A tryptophan just ahead of the Cys-Gly-Pro-Cys motif is the landmark of this site on a thioredoxin domain-containing protein from Sphingobacteriaceae. The binder is a 65-residue miniprotein. Every verdict on binding rests on scoring a predicted structure, so structures and outcomes alike are computed, not measured.

Target sequence: MKKLLLIPVMIWGTIVTESQIDSAAYEPNNLTIEKPPVKIESITFIENTYSIALKKAKAEHKYLFVDAYATWCGPCRQLKNTTFKDSKTADYFNKNFVNLSVDMEKGEGVGLASKWEVQEYPTLLILDDNGKVLFRSIGYLDARQLMAFGKKAFNSVLK

Starting binder: MIKYTFSFKSKKGKLFYAYQDPDGNYHVYRYDPDKKKDFYPNRALRLPKLKSKKEAIEFVEERDR

The two are predicted to dock like this:
């Protein structure tokens, strides 16, 4: 993840880290395959629909993972383009959580920002299936850090 | 180098960077020294539209507990 540190001046509003990337998917391996070719997997998010995510979490007896973001937020975009596309991280989150992504400055996100006390972006949340905030992490996380955050949901107590 | 407008430290010692967009609004970012850093800065503040340096600093200080 050092590439962004190499261009600090590039954070001027153009934020070009995303605008010129057009190679979304490619196949480094052949296709004849007993195994599938390399693929990019990412965390699958329900977008901007909290009620649907909560209903699904209840039905599946899972916690929610929430990405609370703003579209202009550079670190938020970096999460979406790097950390959320790490295959091992995506597999873990897609299996263990209902994943919700909400723009905190539009639609229901405005009210949710107040409800969840979101004051910085990105804010990452783990909620129980009643919508209670269990864990919070603020700011960009790499894949290892996000994996550790997600595992908090399952380190809670036997009581 | 310096499309950034300015930086400052809060009374609690946190370092902030302010960037003014083409519409004249200030966006404030911070570096959290307690986190592993692949990016700099790594958090963006949710703020109202701020049109001056003074407003940006004052809002951050009020919110920075």
């Amino acid at each position: 993840m050092k590439k962004l540190l190499l261009i600090p001046v590039m954070i001027w509003g153009t934020i070009v880290t995303e605008s010129q990337i057009d190679s979304a998917a490619y196949e480094p391996n052949n296709l004849t395959i007993e195994k599938p070719p390399v693929k990019i997997e990412s965390i699958t998010f329900i977008e901007n629909t909290y009620s649907i995510a909560l209903k699904k979490a209840k039905a599946e007896h899972k916690y929610l993972f929430v990405d609370a973001y703003a579209t202009w937020c550079g670190p938020c975009r970096q999460l979406k383009n790097t950390t959320f596309k790490d295959s091992k991280t995506a597999d873990y989150f897609n299996k263990n959580f209902v994943n919700l992504s909400v723009d905190m400055e539009k639609g229901e996100g405005v009210g949710l920002a107040s409800k969840w006390e979101v004051q910085e972006y990105p804010t990452l949340l783990i909620l129980d299936d009643n919508g209670k905030v269990l864990f919070r992490s603020i700011g960009y996380l790499d894949a290892r850090q996000l994996m550790a955050f997600g595992k908090k949901a399952f380190n809670s107590v036997l009581k | 180098m310096i499309k950034y407008t300015f930086s400052f430290k809060s009374k609690k010692g946190k370092l902030f960077y302010a960037y003014q967009d083409p519409d004249g609004n200030y966006h404030v970012y911070r570096y959290d020294p307690d986190k592993k850093k692949d990016f700099y800065p790594n958090r963006a503040l949710r703020l109202p539209k701020l049109k001056s340096k003074k407003e940006a600093i004052e809002f951050v200080e009020e919110r920075d507990r």

The tryptophan is the target's Trp72, and the binder's third strand meets it through His27 and Tyr29. The fourth strand and the loop after it make backbone hydrogen bonds from binder Asn42, Ala44 and Arg46 to target Tyr140, Tyr121 and Gln119, respectively. All mutations are in the binder, and each mutant is compared with the parent, the best design up to that point.

## Mutant 1: Y29Q

Y29Q is predicted to weaken binding. Tyr29, on the third strand, lies against the target's Trp72 and Pro75, whereas the glutamine mutant cannot be placed on the target with confidence. A flexible polar amide is probably a poor substitute for a ring against these two largely nonpolar side chains.

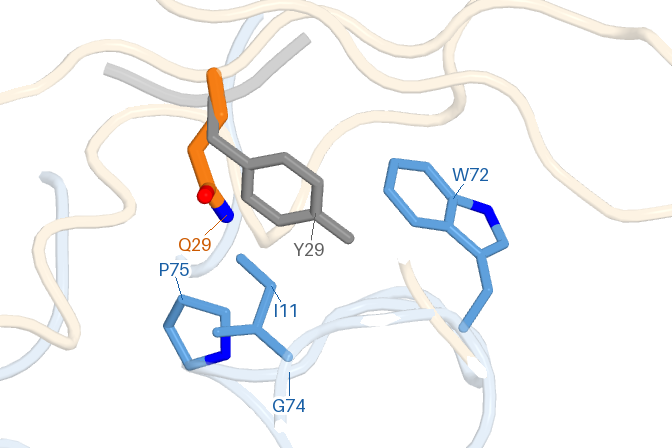
Y29Q laid onto the parent's pose near target Trp72, Gly74 and Pro75, with the old side chain gray, the new one orange and target residues blue. Dashes in these pictures mark polar contacts in a single prediction; the text counts only contacts that most of the models share.

## Mutant 2: L45H

With L45H, predicted binding is weaker. Leu45 sits on the fourth strand, between two residues that bond to the target's backbone, and rests against target Glu120. With histidine, no reliable complex emerges. The position may need an aliphatic side chain, although there are no new contacts to confirm this.

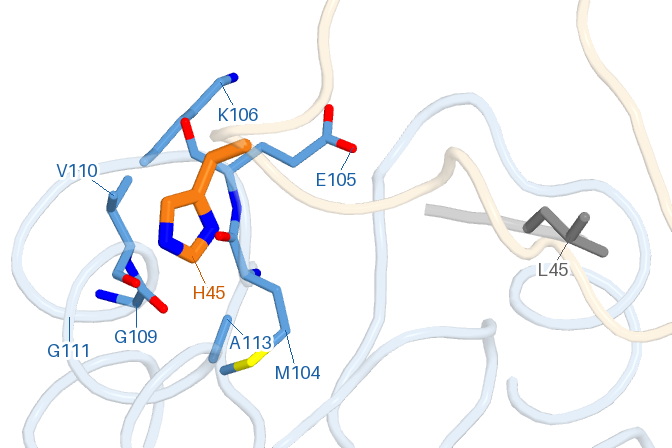
L45H laid onto the parent's pose, with target Met104, Glu105, Lys106 and Ala113.

## Mutant 3: H27F

H27F is predicted to be damaging. His27 touches the target's Trp72 from the third strand, and phenylalanine leaves the binder's placement uncertain. A more hydrophobic ring might seem a natural partner for tryptophan, but its extra bulk or lack of polar atoms apparently suits this spot less well.

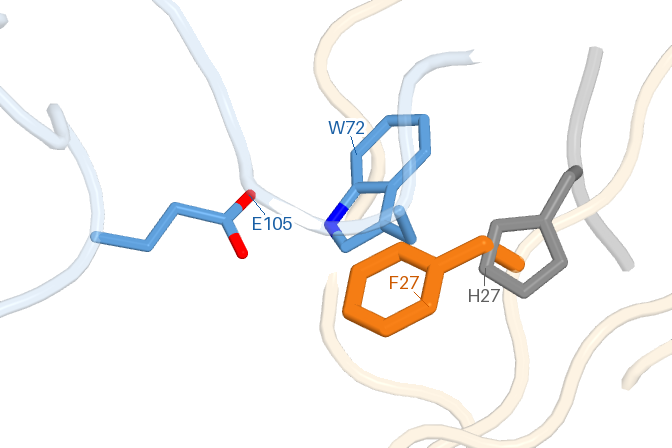
H27F beside target Trp72 and Glu105.

## Mutant 4: H27R

H27R is predicted to strengthen binding, and it joins the parent. Arg27 lies against the target's Trp72 just as histidine does, so the gain comes without a new partner. Arginine can bend to lay its charged end over an indole ring, and the acidic target Glu105 is nearby. Either could help, though no salt bridge is seen here.

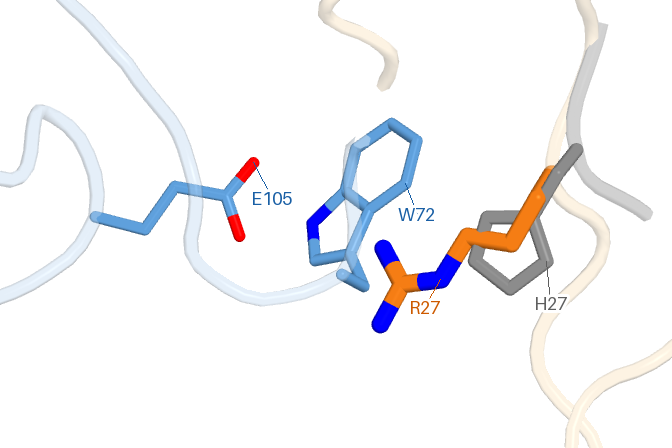
H27R with target Trp72 and Glu105.

## Mutant 5: R27Y

Predicted binding is much weaker with R27Y. The parent's contact between Arg27 and target Trp72 gives way to a complex with no dependable arrangement. Both phenylalanine and tyrosine have now fared poorly here, which suggests that a rigid six-membered ring is unwelcome, with or without a hydroxyl.

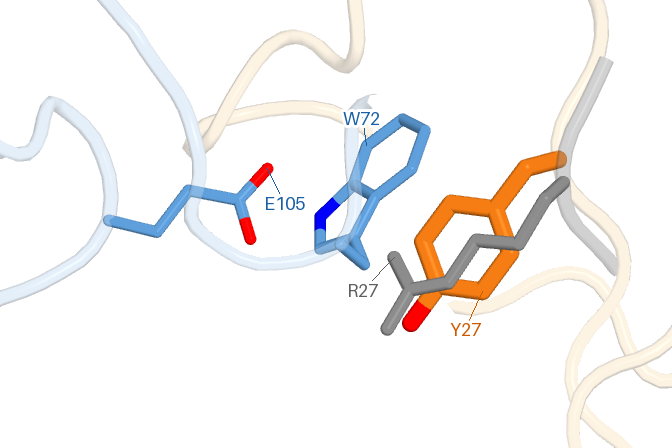
R27Y laid onto the parent's pose, next to target Trp72 and Glu105.

## Mutant 6: Y29F

Y29F is predicted to be advantageous and is carried forward. In this parent, Tyr29 packs against the target's Trp72 and Pro75 and also hydrogen-bonds to the Trp72 backbone. Phenylalanine gives up the bond and keeps both packing contacts. Taken with Y29Q, this points to the ring as the useful part, with the hydroxyl dispensable.

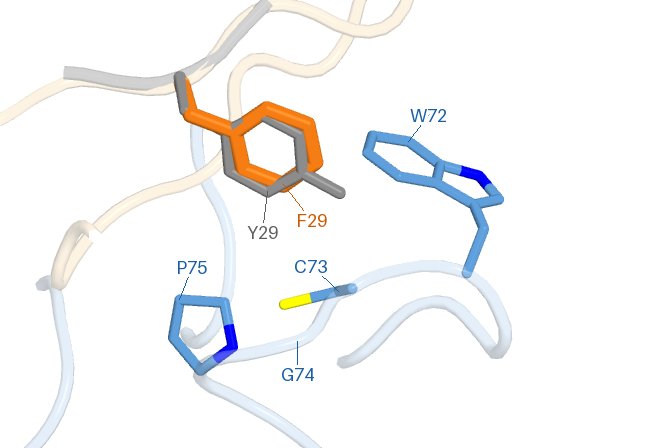
Y29F among target Trp72, Cys73, Gly74 and Pro75.

## Mutant 7: A44G

A44G is predicted to be severely damaging. Ala44, on the fourth strand, nestles against the target's Trp72, Cys73 and Tyr121 and pairs with the Tyr121 backbone. The glycine mutant has no trustworthy pose. Glycine could make the same backbone bond, so the likely costs are the missing methyl group and a floppier strand.

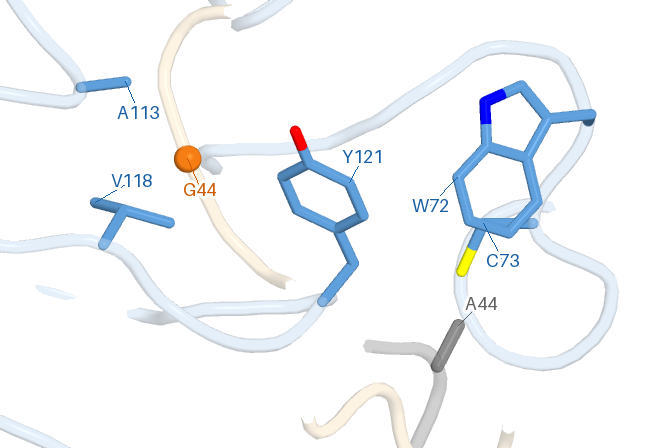
A44G laid onto the parent's pose, with target Trp72, Cys73 and Tyr121.

## Mutant 8: R43F

For R43F, predicted binding is weaker. Arg43, also on the fourth strand, forms a salt bridge with the target's Glu120 and leans on its Ile138. Phenylalanine keeps Ile138 and reaches target Gly139, but loses Glu120. A purely nonpolar ring seems to serve only one side of a patch that is part hydrophobic and part acidic.

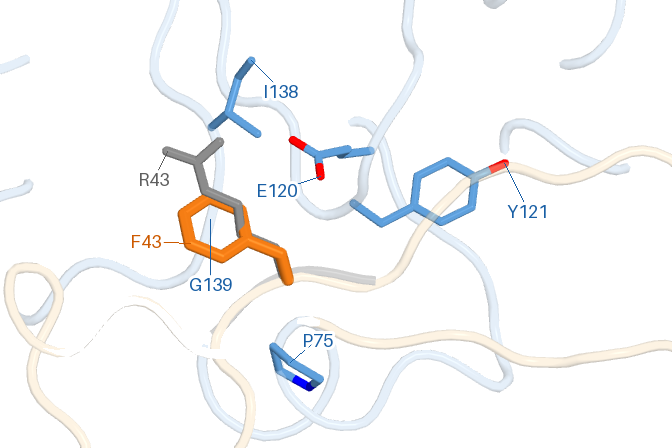
R43F with target Glu120, Ile138 and Gly139.

## Mutant 9: Y40E

Y40E is predicted to strengthen binding and becomes part of the parent. Position 40 lies in the loop before the fourth strand, and neither tyrosine nor glutamate holds a lasting contact with the target. The contacts therefore do not explain the gain. An acid might steady this lysine-rich loop, but that is conjecture.

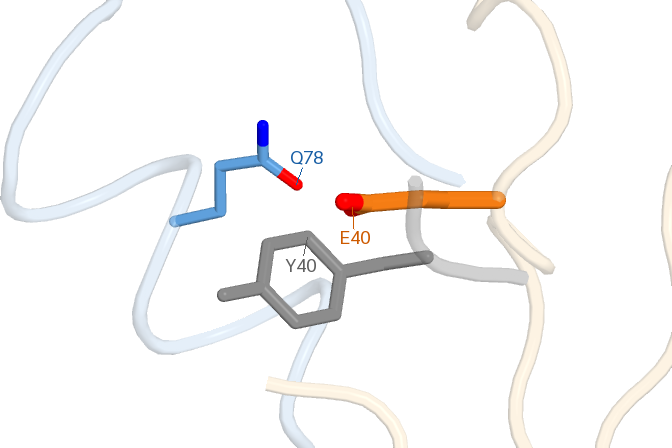
Y40E and target Gln78.

## Mutant 10: D32I

D32I is predicted to weaken binding. Neither side chain at this loop position engages the target steadily, yet contacts change elsewhere. Binder Arg27 gains a salt bridge with target Glu105, while binder Arg30 loses its bridge with target Glu120 and binder Lys35 lets go of target Ser137 and Leu141. Aspartate often braces a turn, so isoleucine may act by reshaping the loop.

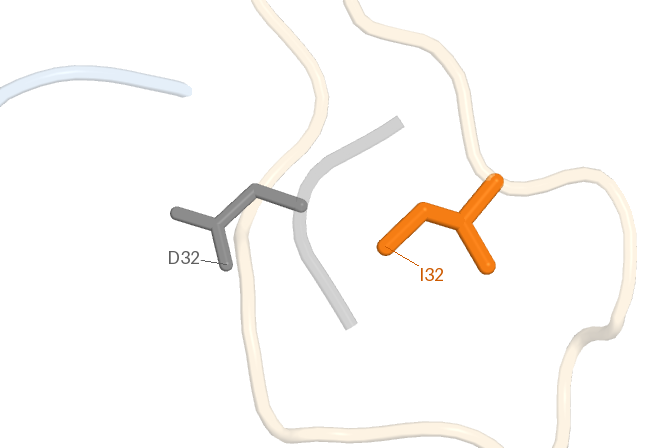
D32I with the old binder laid onto the new pose, and no target residue close enough to draw.

## Mutant 11: L45R

L45R is predicted to weaken binding sharply. Leu45 contacts the target's Glu120, so a positive charge here might be expected to find a partner. Instead, the model cannot settle on a bound arrangement. As with histidine, a polar side chain seems a poor replacement for leucine, even beside an acid.

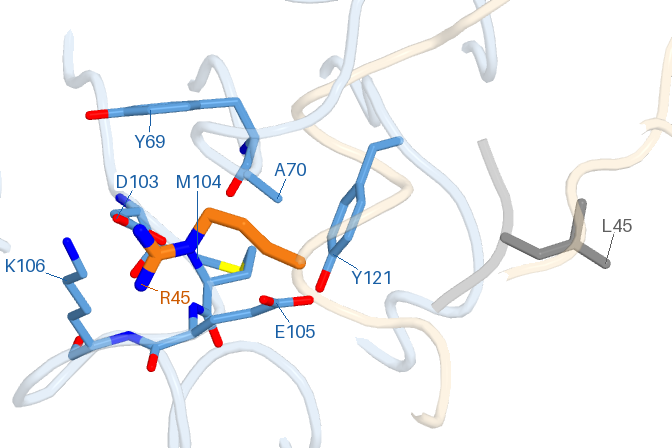
L45R laid onto the parent's pose, with target Asp103, Met104, Glu105 and Tyr121.

## Mutant 12: L45F

With L45F, predicted binding is far weaker. Phe45 still touches the target's Glu120, but the neighboring binder Ala44 loses its packing with target Cys73 and Tyr121, and binder Arg63 loses a hydrogen bond to the target's Gln119 backbone. New contacts, from binder Ile2 to target Gly74 and binder Arg27 to target Glu105, do not compensate. Hydrophobicity alone is evidently not enough, and leucine's size and shape probably help seat the strand.

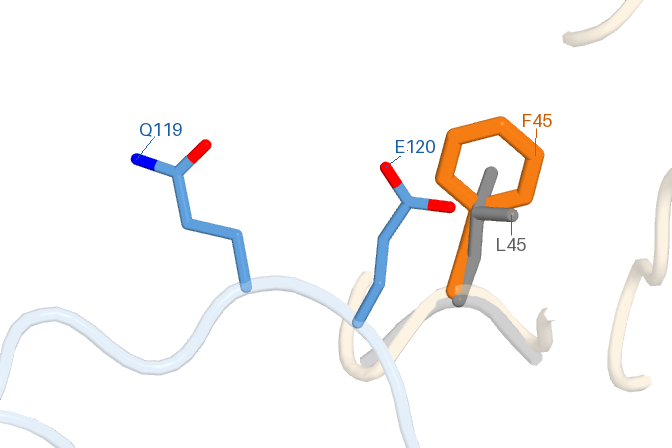
L45F beside target Gln119 and Glu120.

## Mutant 13: R43Y

R43Y is predicted to be advantageous, and the parent takes it on. Tyrosine gives up arginine's salt bridge and its contact with target Gly139, but packs against both Glu120 and Ile138 of the target. Phenylalanine lacks the Glu120 contact, so the polar tip may matter, although that mutant comes from a parent without Y40E.

The adjoining binder loop also changes partners. Its Lys36 and Asp38 now hydrogen-bond to target Gln78, and Lys36 rests on target Tyr140. Meanwhile, binder Arg30 loses target Glu120, and binder Lys35 loses target Ser137 and Leu141. Some of the benefit may come from this rearrangement.

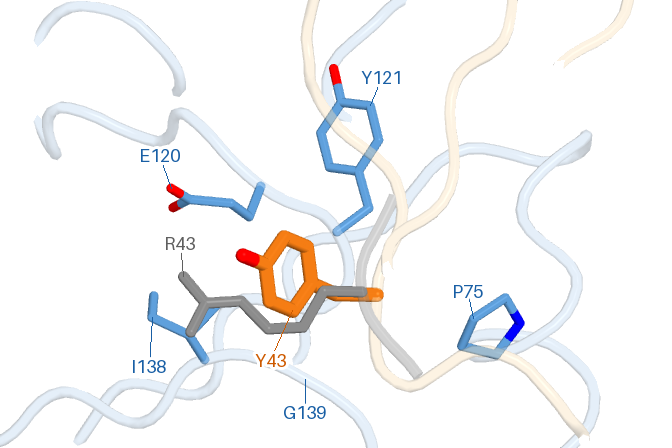
R43Y with target Glu120, Ile138 and Gly139.

## Mutant 14: Y19Q

Y19Q is predicted to be highly damaging. Tyr19, on the second strand, only grazes the target's Trp72. Glutamine keeps no stable contact, and the binder docks in a different way. So light a touch hardly accounts for the loss, and the ring may also support the binder's own sheet beside Trp72.

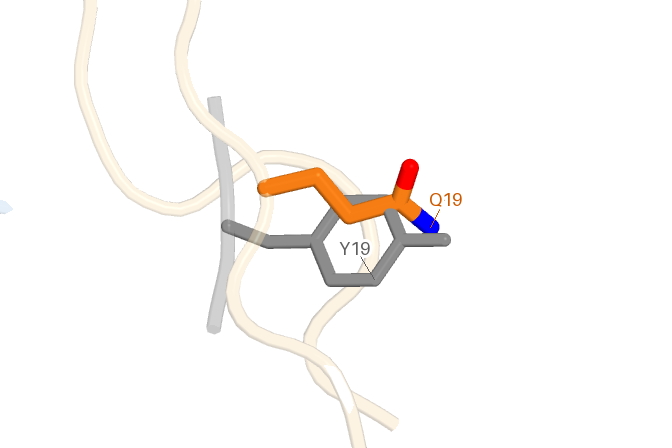
Y19Q with the old binder laid onto the new pose, where no target residue is near enough to show.

## Mutant 15: A44G

On the present parent, A44G is predicted to weaken binding greatly. Alanine packs against the target's Trp72 and Cys73 and bonds to its Tyr121 backbone. Glycine retains none of this, and the binder adopts another pose. The mutations gained since the earlier A44G mutant do not relieve the apparent need for this methyl group.

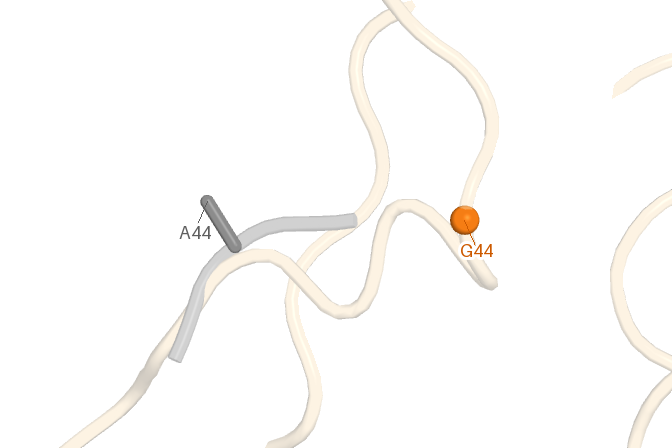
A44G with the old binder laid onto the new pose, and no target residue within drawing range.

## Mutant 16: P48S

Predicted binding is much weaker for P48S. Pro48, in the loop after the fourth strand, has no persistent contact with the target, and serine merely brushes target Trp72. These contacts do not explain so large a drop. Proline's rigidity may help hold the preceding binding segment in shape.

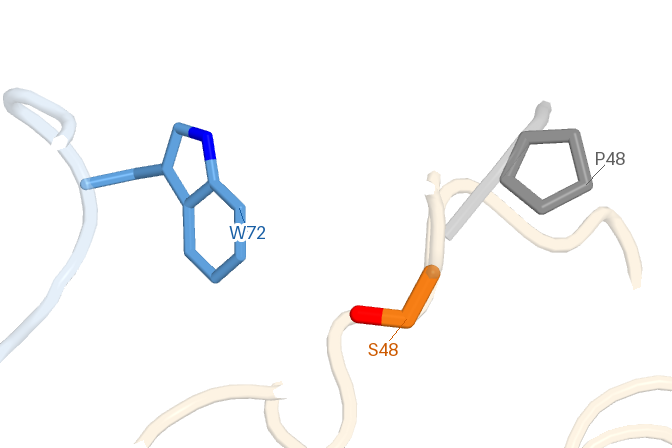
P48S with the old binder laid onto the new pose, near target Trp72.

## Mutant 17: Y17M

Y17M is predicted to be severely damaging. Tyr17, on the second strand, makes no steady contact, while methionine lightly touches the target's Gly74 and Pro75. The binder shifts, its Lys36 and Asp38 lose their bonds to target Gln78, and Lys36 leaves target Tyr140. The tyrosine ring plausibly supports the binding face in a way that a flexible chain cannot.

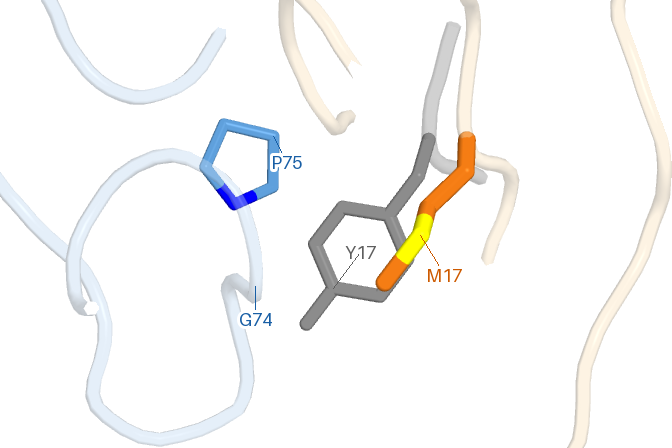
Y17M with the old binder laid onto the new pose, beside target Gly74 and Pro75.

## Mutant 18: N25D

N25D is predicted to weaken binding substantially. Neither asparagine nor aspartate at this third-strand position holds onto the target, and the one contact lost is the hydrogen bond from binder Asp38 to target Gln78. The added negative charge may be unfavorable, but the contacts leave the size of the effect unexplained.

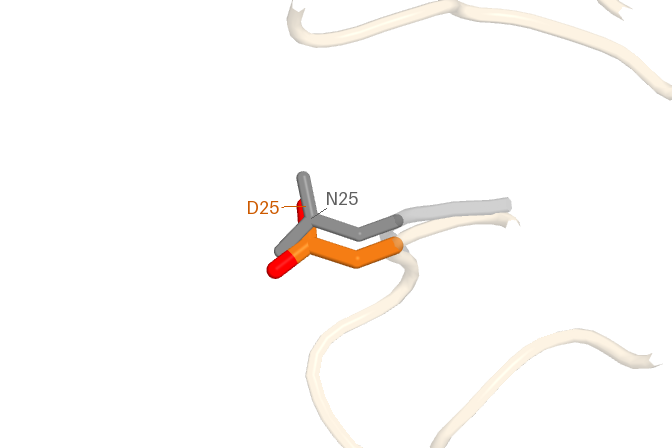
N25D, with no target residue close enough to be drawn.

## Mutant 19: A44L

With A44L, predicted binding is far weaker. Alanine fits against the target's Trp72 and Cys73 while bonding to the Tyr121 backbone, and leucine yields no convincing complex. The larger side chain probably holds the two backbones apart. Together with the glycine mutants, this suggests a space that suits a methyl group and little more.

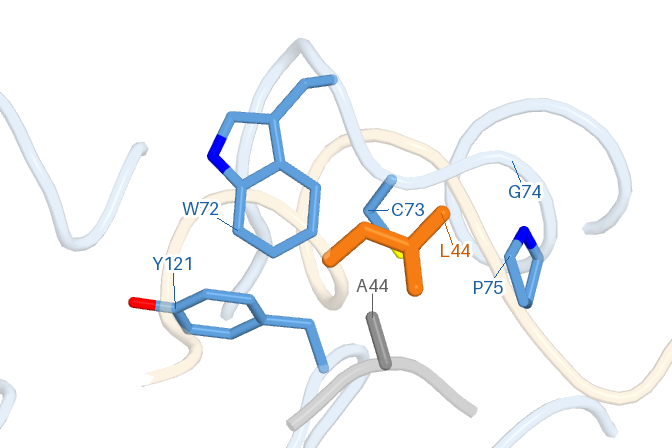
A44L laid onto the parent's pose, among target Trp72, Cys73, Pro75 and Tyr121.

## The best design

The best design is H27R/Y29F/Y40E/R43Y. Its predicted binding is much stronger than that of the starting binder, and its interface is modelled with confidence.

Final binder: MIKYTFSFKSKKGKLFYAYQDPDGNYRVFRYDPDKKKDFEPNYALRLPKLKSKKEAIEFVEERDR

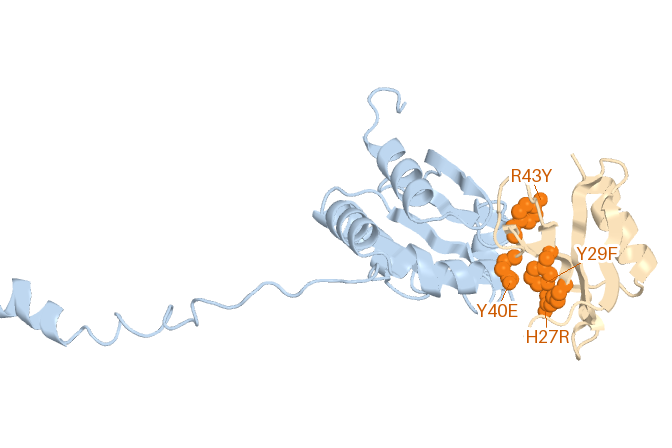
The whole final complex, with the target pale blue, the binder pale orange and the side chains that differ from the start as orange spheres.

## What the target wants

The predictions favor a binder that surrounds the target's Trp72 with three different kinds of side chain. Binder position 27 does best with arginine and poorly with phenylalanine or tyrosine. Position 29 prefers phenylalanine, a plain ring against both Trp72 and Pro75 of the target. Position 44 calls for alanine, with glycine apparently too small and leucine too large.

The best design also retains the backbone bonds from binder Asn42, Ala44 and Arg46 to target Tyr140, Tyr121 and Gln119. Along this segment, the predictions favor leucine at 45 over histidine, arginine or phenylalanine. At 43 they favor tyrosine, which spans the target's Glu120 and Ile138 where phenylalanine does not. Binder Arg46 packs against target Ala113, Gln119 and Tyr121, and binder Lys36 and Asp38 reach target Gln78, though none of these three is tested by mutation.

Away from the main contacts, the predictions favor glutamate over tyrosine at binder position 40 and argue for keeping the binder's Tyr17, Tyr19, Asn25, Asp32 and Pro48. Avoid treating a residue as free to change because it scarcely touches the target. Avoid judging by salt bridges alone as well: the bridge from binder Arg27 to target Glu105 appears in two mutants with weaker predicted binding, while the best design does without either of the starting bridges to target Glu120.